# Fitting a minibinder to an Mrr domain

The binder covered a mostly hydrophobic face of one target helix, along with neighbouring strands and loops that carry several charges. The target was a restriction endonuclease type IV Mrr domain-containing protein from Delftia, and the binder was a three-helix protein of 74 residues.

Target sequence: MDERSADRFATSLVALSLIRAGFEVRESVRFGSNVIDILANRLEDDGSETIFGVECKWVRLLNNLHRENYFAQASALTLNSFPIEVAVVIGDGAQIRVTPALQKHMVFDASEITVEPL

Starting binder: MTEEEKEENKIVEAKFKYFAIAIPAKTLRKLIKQVDESIFELETYGDKGKSERNLKRLRSFRRILVKILERAEQ

The two are predicted to dock like this:
């Protein structure tokens, strides 16, 4: 449950940012055998809809190369034809990293926040 | 740096049963303000059928943020 508690804080930070950006946000959304932490949708001015999932993960410390590889792999996820964006809480250094599409909506500087499982 | 600025840059630390958090007081207060603004906007202008889920999330998150602040003041 330790990693889950840190994940829930990261989820709340991302959810706040998306709500402020005008998204409707749902948590713990089931897609078949998968559960994603956030499903976000927003109706754009041109009538199109922006939809993505967010997976919030706490990751045990790895060196910088391992963190970049993990982030890249997680950022490539797709579920049912829409991308899964990733917020990663990195235990050593306690930085929340987000994928580029998610970054533009964030209202916080994740580098200021430290979250560690006990 | 003024005493007020020094206080705002202070790191607030809180330890919960399964995790610990450290966050600048300025950032914590900013997050609470942003949560309160979003709650107000949803309560005032939001679609009642769609806003209730987000209101529940924001209120729950606000409680966590306030707990962090309270533990730092103990």
């Amino acid at each position: 449950m330790d990693e889950r508690s840190a994940d829930r804080f990261a989820t709340s930070l991302v959810a706040l940012s998306l709500i402020r950006a005008g998204f409707e946000v749902r948590e713990s959304v089931r897609f078949g055998s998968n559960v994603i932490d956030i499903l976000a949708n927003r109706l754009e001015d041109d009538g199109s809809e922006t939809i993505f999932g967010v997976e919030c993960k706490w990751v045990r410390l790895l060196n910088n190369l391992h963190r970049e590889n993990y982030f890249a792999q997680a950022s490539a996820l797709t579920l049912n034809s829409f991308p899964i964006e990733v917020a990663v809480v990195i235990g050593d250094g306690a930085q929340i990293r987000v994928t580029p599409a998610l970054q533009k909506h964030m209202v916080f500087d994740a580098s200021e926040i430290t979250v560690e499982p006990l | 740096m003024t005493e007020e600025e020094k206080e705002e840059n202070k790191i607030v630390e809180a330890k919960f049963k399964y995790f610990a958090i450290a966050i600048p007081a300025k950032t914590l207060r900013k997050l609470i303000k942003q949560v309160d603004e979003s709650i107000f906007e949803l309560e005032t202008y939001g679609d009642k059928g769609k806003s209730e889920r987000n209101l529940k999330r924001l209120r729950s998150f606000r409680r966590i943020l306030v707990k962090i602040l309270e533990r730092a003041e103990q």

All structures and binding effects here were computed, and none was tested by experiment. Each step edited the best design so far.

## The central helix and its flanking strands

The first step was E37P/R57M/F61R. Binder Glu37 and Arg57 had formed salt bridges with target Arg20 and Glu27, while binder Phe61 lay against target Phe9, Ser12, Leu13 and Leu16. Predicted affinity fell far below that of the starting design. No reliable binding arrangement emerged. A charge on a hydrophobic surface, a proline in a helix and the removal of salt bridges could each have contributed.

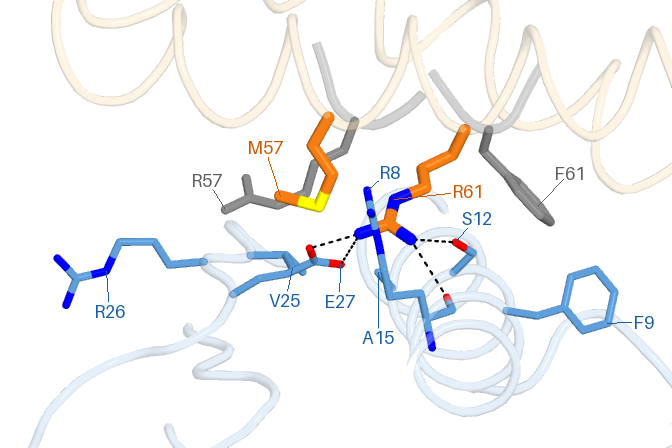
F61R and R57M near target Phe9, Ser12 and Glu27, with old side chains gray, new ones orange and target residues blue. The close-ups each come from a single predicted structure, whose polar contacts are dashed; the text goes by what most predictions agree on, which may be fewer bonds.

In K30Y/L58Y, binder Lys30 had grazed target Val107, and binder Leu58 had rested on target Ile19. Following these edits, the binder was predicted to bind more weakly. Its Tyr58 reached target Leu16 as well, but its Gln34 and Asn54 lost hydrogen bonds, perhaps because the added bulk disturbed their fit.

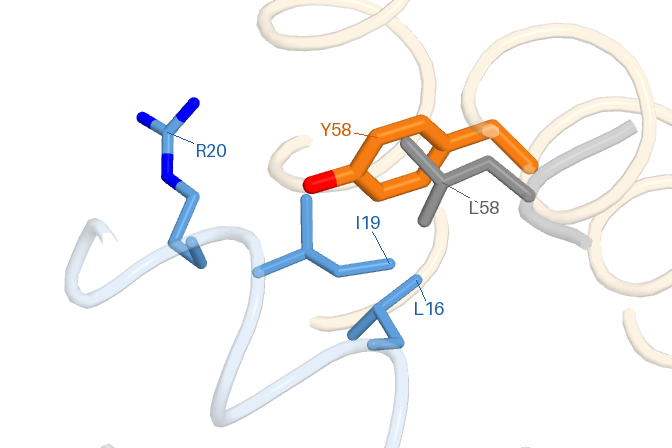
L58Y beside target Leu16, Ile19 and Arg20.

A22M/K30V/S38E changed binder Lys30 along with Ala22 and Ser38, which had hydrogen-bonded to the target's Thr114 backbone and Arg20, respectively. As modeled, the combination greatly impaired binding. Binder Met22 added packing on target Thr114 and Glu116, and binder Glu38 paired with target Arg20. Binder Leu65 left target Phe9, but the contacts did not clearly explain so large a drop.

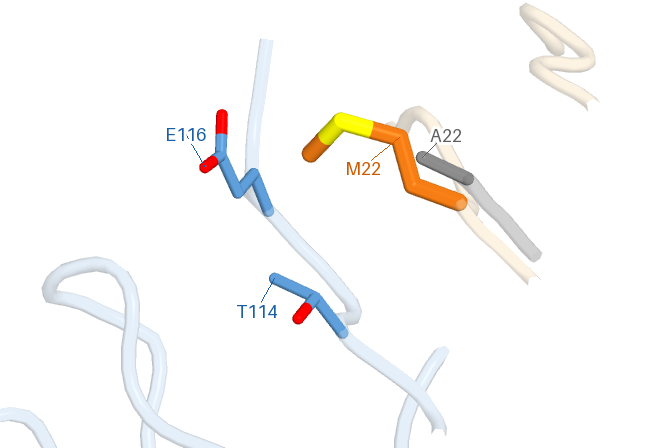
A22M beside target Thr114 and Glu116.

I21K replaced a binder isoleucine nestled against target Phe9, Ile113 and Val115. This variant was expected to bind about as well as before, and it was not kept. The lysine found no stable partner, but the binder shifted, bringing its Phe19 and Ile23 onto target Phe9, which may have compensated.

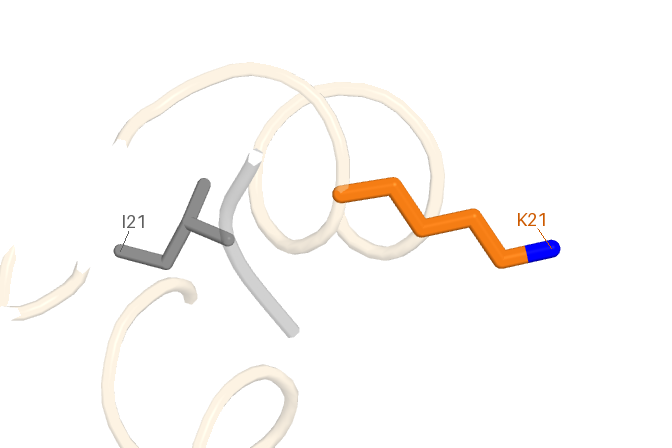
I21K, with the old binder overlaid on the new pose and no target residue near enough to draw.

Before Y18F/L31Q/L42A, binder Tyr18 had contacted target Asp2 and Leu118, binder Leu31 had sat on target Leu13, and binder Leu42 had brushed target Ile19. The computed outlook was strongly negative. Binder Phe18 preserved the tyrosine's contacts, but Gln31 touched the target only lightly and Ala42 had no lasting contact. Losing the hydrophobic leucines was a plausible cause.

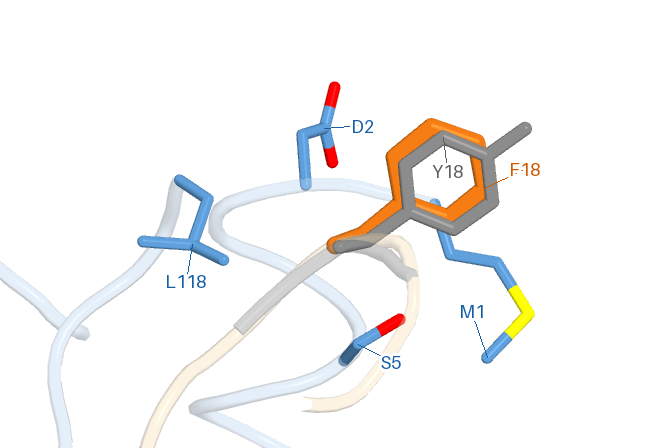
Y18F among target Met1, Asp2, Ser5 and Leu118.

I21A/F61L shrank two binder side chains that had both covered target Phe9. The variant was predicted to be far less able to bind. Binder Ala21 lost steady contact, Leu61 retained only target Ser12 and Leu16, and the binder moved. Trimming both may have removed more packing than the shift could restore.

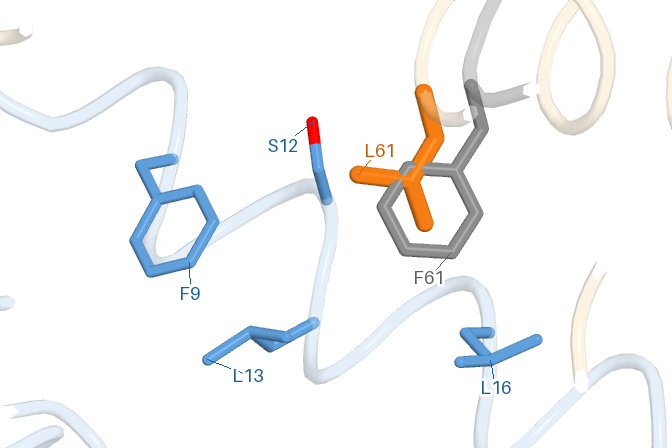
F61L facing target Phe9, Ser12, Leu13 and Leu16.

## Around target Ile19, Arg20 and Glu27

Q34E/V35Y/N54W altered binder Gln34, which had touched target Arg20 and Val107, binder Val35, on target Leu16, and binder Asn54, which had met target Ile19 and hydrogen-bonded to the target's Val25 backbone. Computed affinity declined steeply. Binder Glu34 formed a salt bridge with target Arg20, while binder Trp54 spread over target Ala15, Val25 and Glu27. The lost asparagine bond or the two bulky rings might have outweighed these gains.

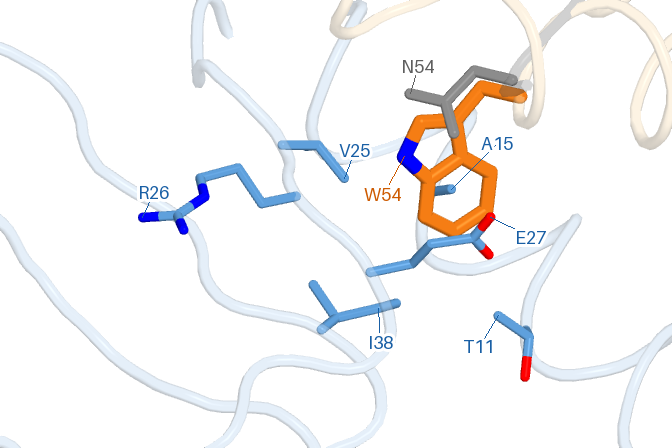
N54W near target Ala15, Val25 and Glu27, with the old binder overlaid on the new pose.

In K17M/S38D, binder Lys17 had scarcely reached target Leu118, while binder Ser38 had hydrogen-bonded to target Arg20. After the edits, modeled binding was much weaker. Binder Asp38 made a salt bridge with that arginine, and binder Met17 stayed peripheral, so the contacts offered little explanation.

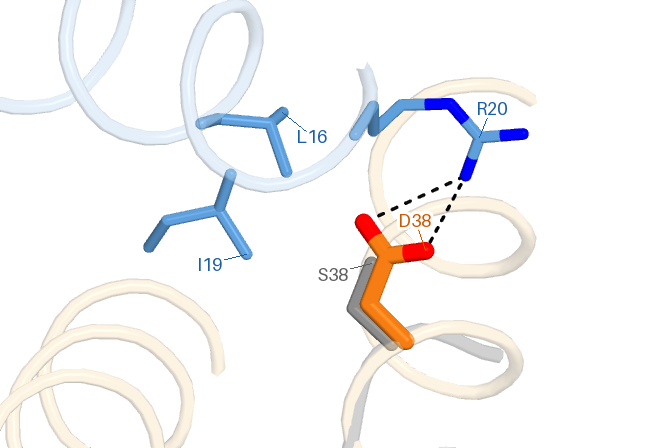
S38D beside target Leu16, Ile19 and Arg20.

R57I removed the binder arginine that had paired with target Glu27. In the model, this edit enhanced binding, and it was carried forward. Binder Ile57 lay against target Ile19, Val25 and Glu27. In this pose, covering the nonpolar surface beside the glutamate seemed worth more than the arginine's salt bridge.

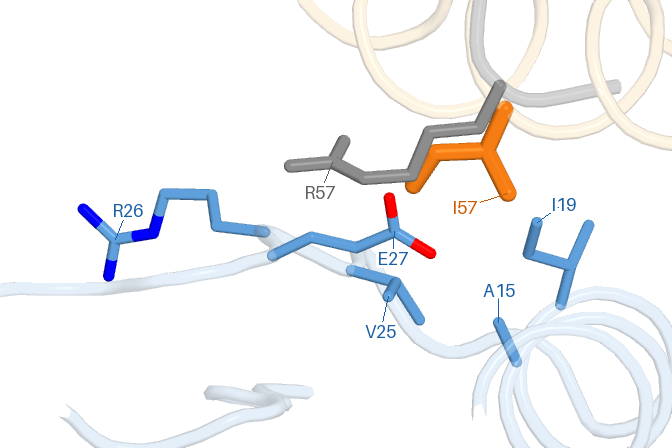
R57I against target Ile19, Val25 and Glu27.

## Along the face from target Phe9 to Arg20

K17E/I23M/F61L changed the binder's peripheral Lys17, its Ile23 on target Ile113, and its Phe61 on the central target helix. Predicted binding came out about the same, so the R57I design remained the best so far. Binder Met23 kept the isoleucine's contact, while Leu61 again let go of target Phe9 and Leu13. The ring at binder position 61 thus appeared dispensable in this combination.

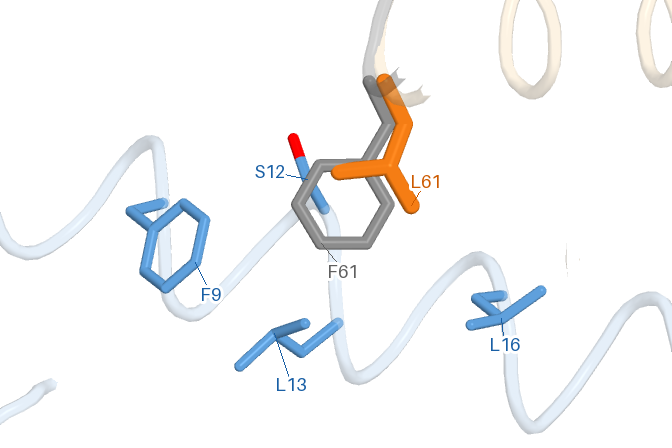
F61L alongside target Phe9, Ser12, Leu13 and Leu16.

K15F/I57K/E70S replaced binder Lys15, which had rested on target Leu118, binder Ile57, on target Ile19, Val25 and Glu27, and binder Glu70, which had no stable partner. The predicted outlook was positive, and all three edits were kept. The binder shifted, placing its Phe15 on target Phe9 and its Glu7 and Ile11 against target Arg8. Binder Lys57 hydrogen-bonded to target Ser12 and restored the salt bridge to target Glu27, while binder Ser70 stayed clear. Either the aromatic packing or the lysine's polar contacts could have driven the gain.

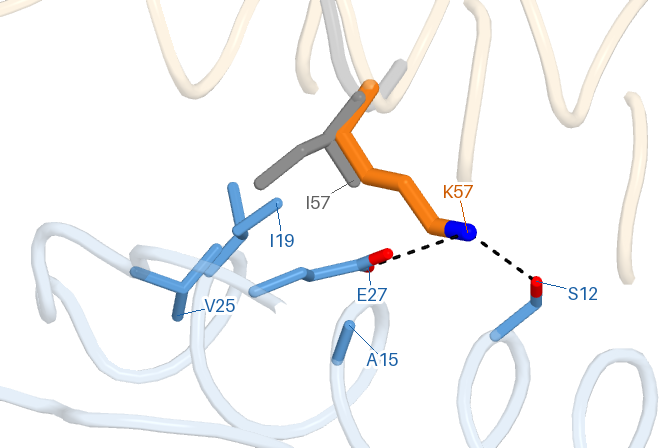
I57K near target Ser12, Ala15 and Glu27.

Before L31H/F61M, binder Leu31 had touched target Leu13 and Phe108, and binder Phe61 had still spanned the central helix. The variant was expected to be much less able to bind. Binder His31 met target Leu13 and Ile113, and binder Met61 no longer reached target Phe9. A polar ring in a greasy site, the lost aromatic contact, or both may have been responsible.

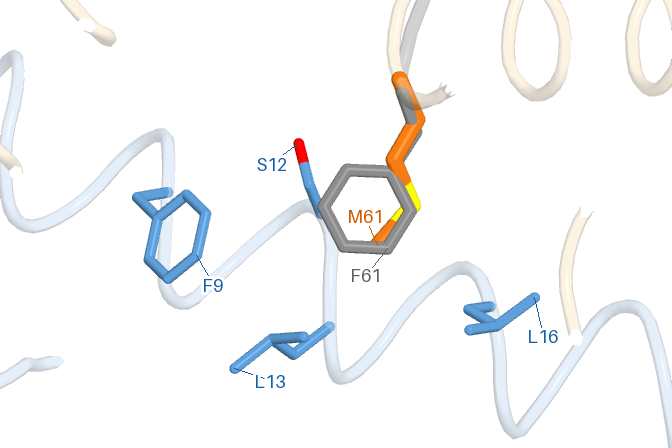
F61M facing target Phe9, Ser12, Leu13 and Leu16.

In V35A/S38D, binder Val35 had leaned on target Leu16, while binder Ser38 by now only skimmed target Leu16, Ile19 and Arg20. Computed affinity improved over the best design so far, and both edits were retained. Binder Ala35 kept only slight contact, and Asp38 formed a salt bridge with target Arg20. The same aspartate had fared badly alongside K17M, suggesting that its value depended on the pose or the accompanying edit.

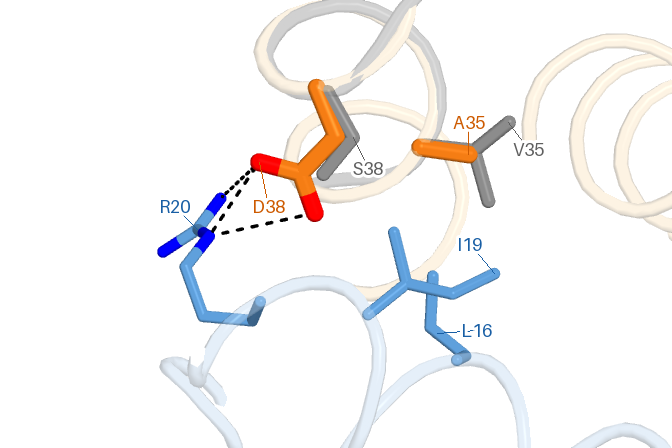
S38D and V35A beside target Leu16, Ile19 and Arg20.

## The charged rim and the loop around target Phe108

K17R/R53E edited two salt bridges, from binder Lys17 to target Asp2 and from binder Arg53 to target Glu24. With these edits, the binder was predicted to bind about as strongly as before, and neither was kept. Both bridges vanished. Binder Arg53 had also been close to target Arg26, so relief of that repulsion may have offset the loss.

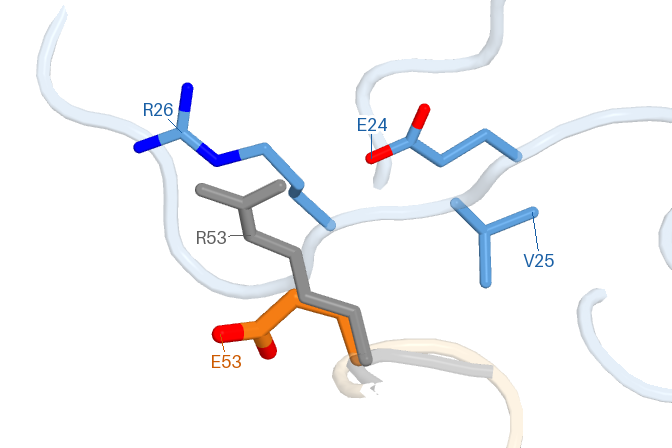
R53E near target Glu24, Val25 and Arg26.

E7R reversed the charge of binder Glu7, which had paired with target Arg8. Modeled binding appeared essentially unaffected, and the glutamate stayed. The new arginine made no lasting contact, suggesting that this salt bridge contributed little, as is common where water competes for the charges.

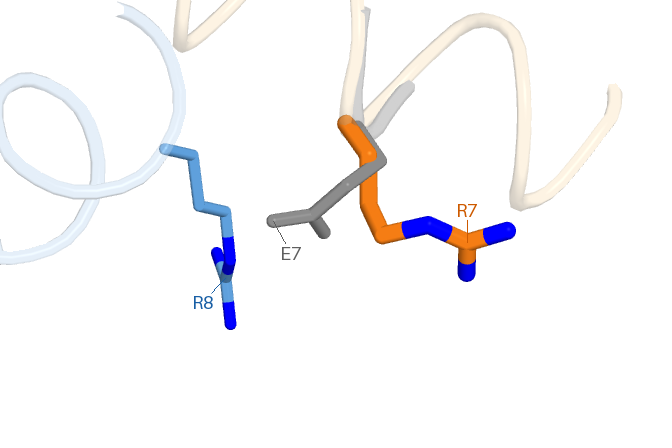
E7R near target Arg8.

L31M exchanged the binder leucine now seated among target Leu13, Leu16, Phe108 and Ile113. This variant was predicted to bind far worse. Binder Met31 merely brushed the two target leucines, and binder Lys30 lost its salt bridge to target Glu112. Because methionine is also hydrophobic, the site probably depended on leucine's branched shape.

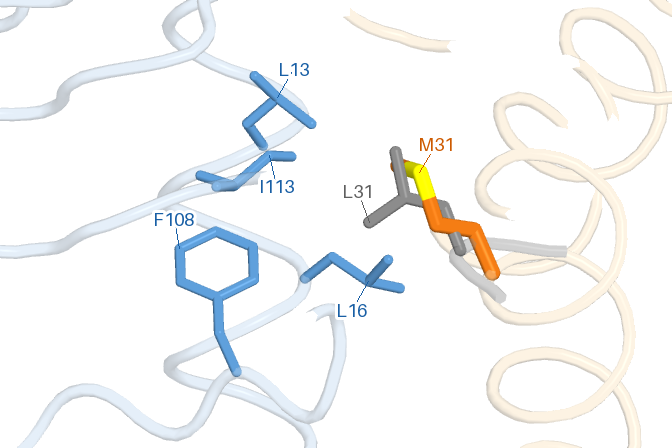
L31M among target Leu13, Leu16, Phe108 and Ile113.

I11H/T27H/Q34V changed binder Ile11, on target Arg8 and Phe9, binder Thr27, on target Ile113, and binder Gln34, which had hydrogen-bonded to target Arg20 and the backbone of target Val107 and Asp109. The modeled outlook was sharply negative. Binder His27 additionally reached target Ala94, but binder His11 lost target Phe9, and binder Val34 made none of those hydrogen bonds. Either loss could have mattered.

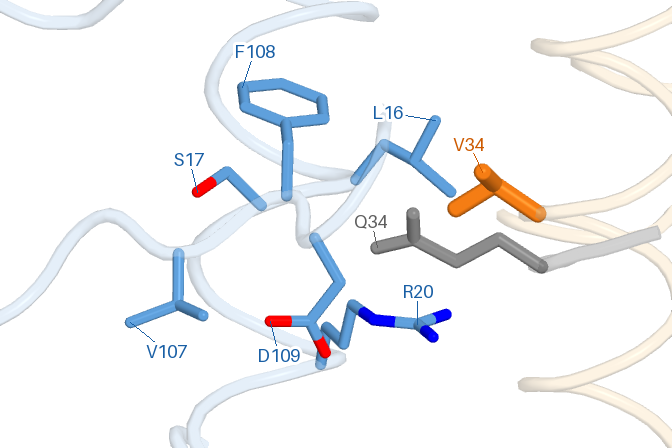
Q34V near target Leu16, Arg20, Val107 and Asp109.

K26G removed the binder lysine that had formed a salt bridge with target Glu112. The variant was expected to be about as able to bind, and it was not adopted. Glycine made no steady contact, so this rim pairing also seemed to be worth little.

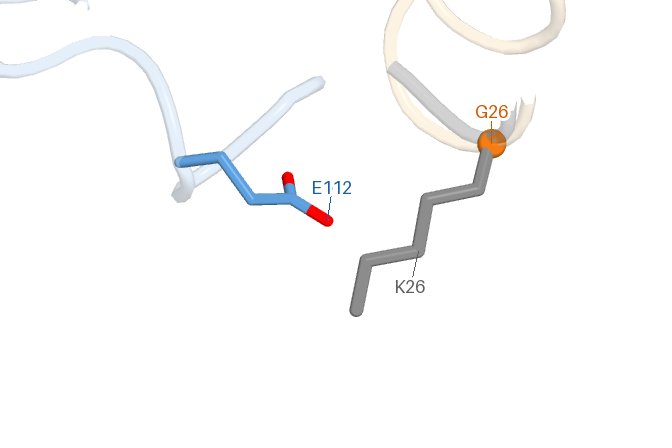
K26G near target Glu112.

## What the target wants from a binder

The best design overall carried K15F/V35A/S38D/R57K/E70S. It was predicted to bind far better than the start, with a confidently modeled interface.

Final binder: MTEEEKEENKIVEAFFKYFAIAIPAKTLRKLIKQADEDIFELETYGDKGKSERNLKKLRSFRRILVKILSRAEQ

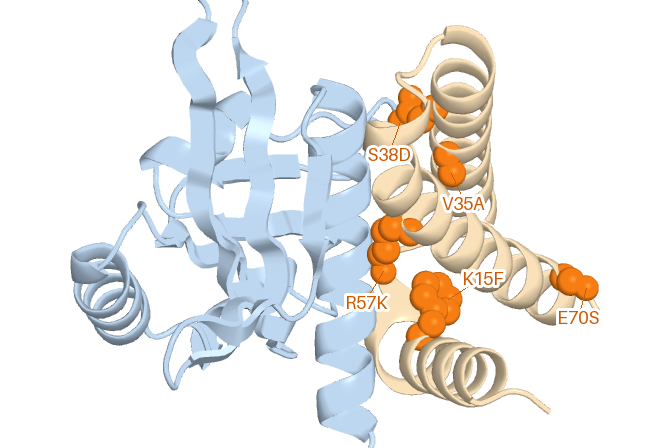
The whole final complex, with the target pale blue, the binder pale orange and side chains that differ from the start as orange spheres.

The predictions favored close hydrophobic cover of target Phe9, Leu13, Leu16 and Ile19. The clearest preference was for leucine at binder position 31, where even methionine was costly. Binder Ile11, Phe15, Phe19, Leu58 and Phe61 extended that cover, although leucine was tolerated at position 61 in one combination.

Around this core, the favored design kept binder Gln34 and Asn54 for hydrogen bonds to the target backbone, and combined a small Ala35 with Asp38 facing target Arg20. At binder position 57, isoleucine outperformed arginine, and lysine reaching target Ser12 and Glu27 did better still as part of a combined step.

The predictions argued against polar replacements in the core, shrinking binder positions 21 and 61 together, and large rings at 35, 54 or 58, although all of this evidence came from combined edits. Rim salt bridges from binder positions 7, 17, 26 and 53 appeared negotiable, and adding a salt bridge was no guarantee of better predicted binding.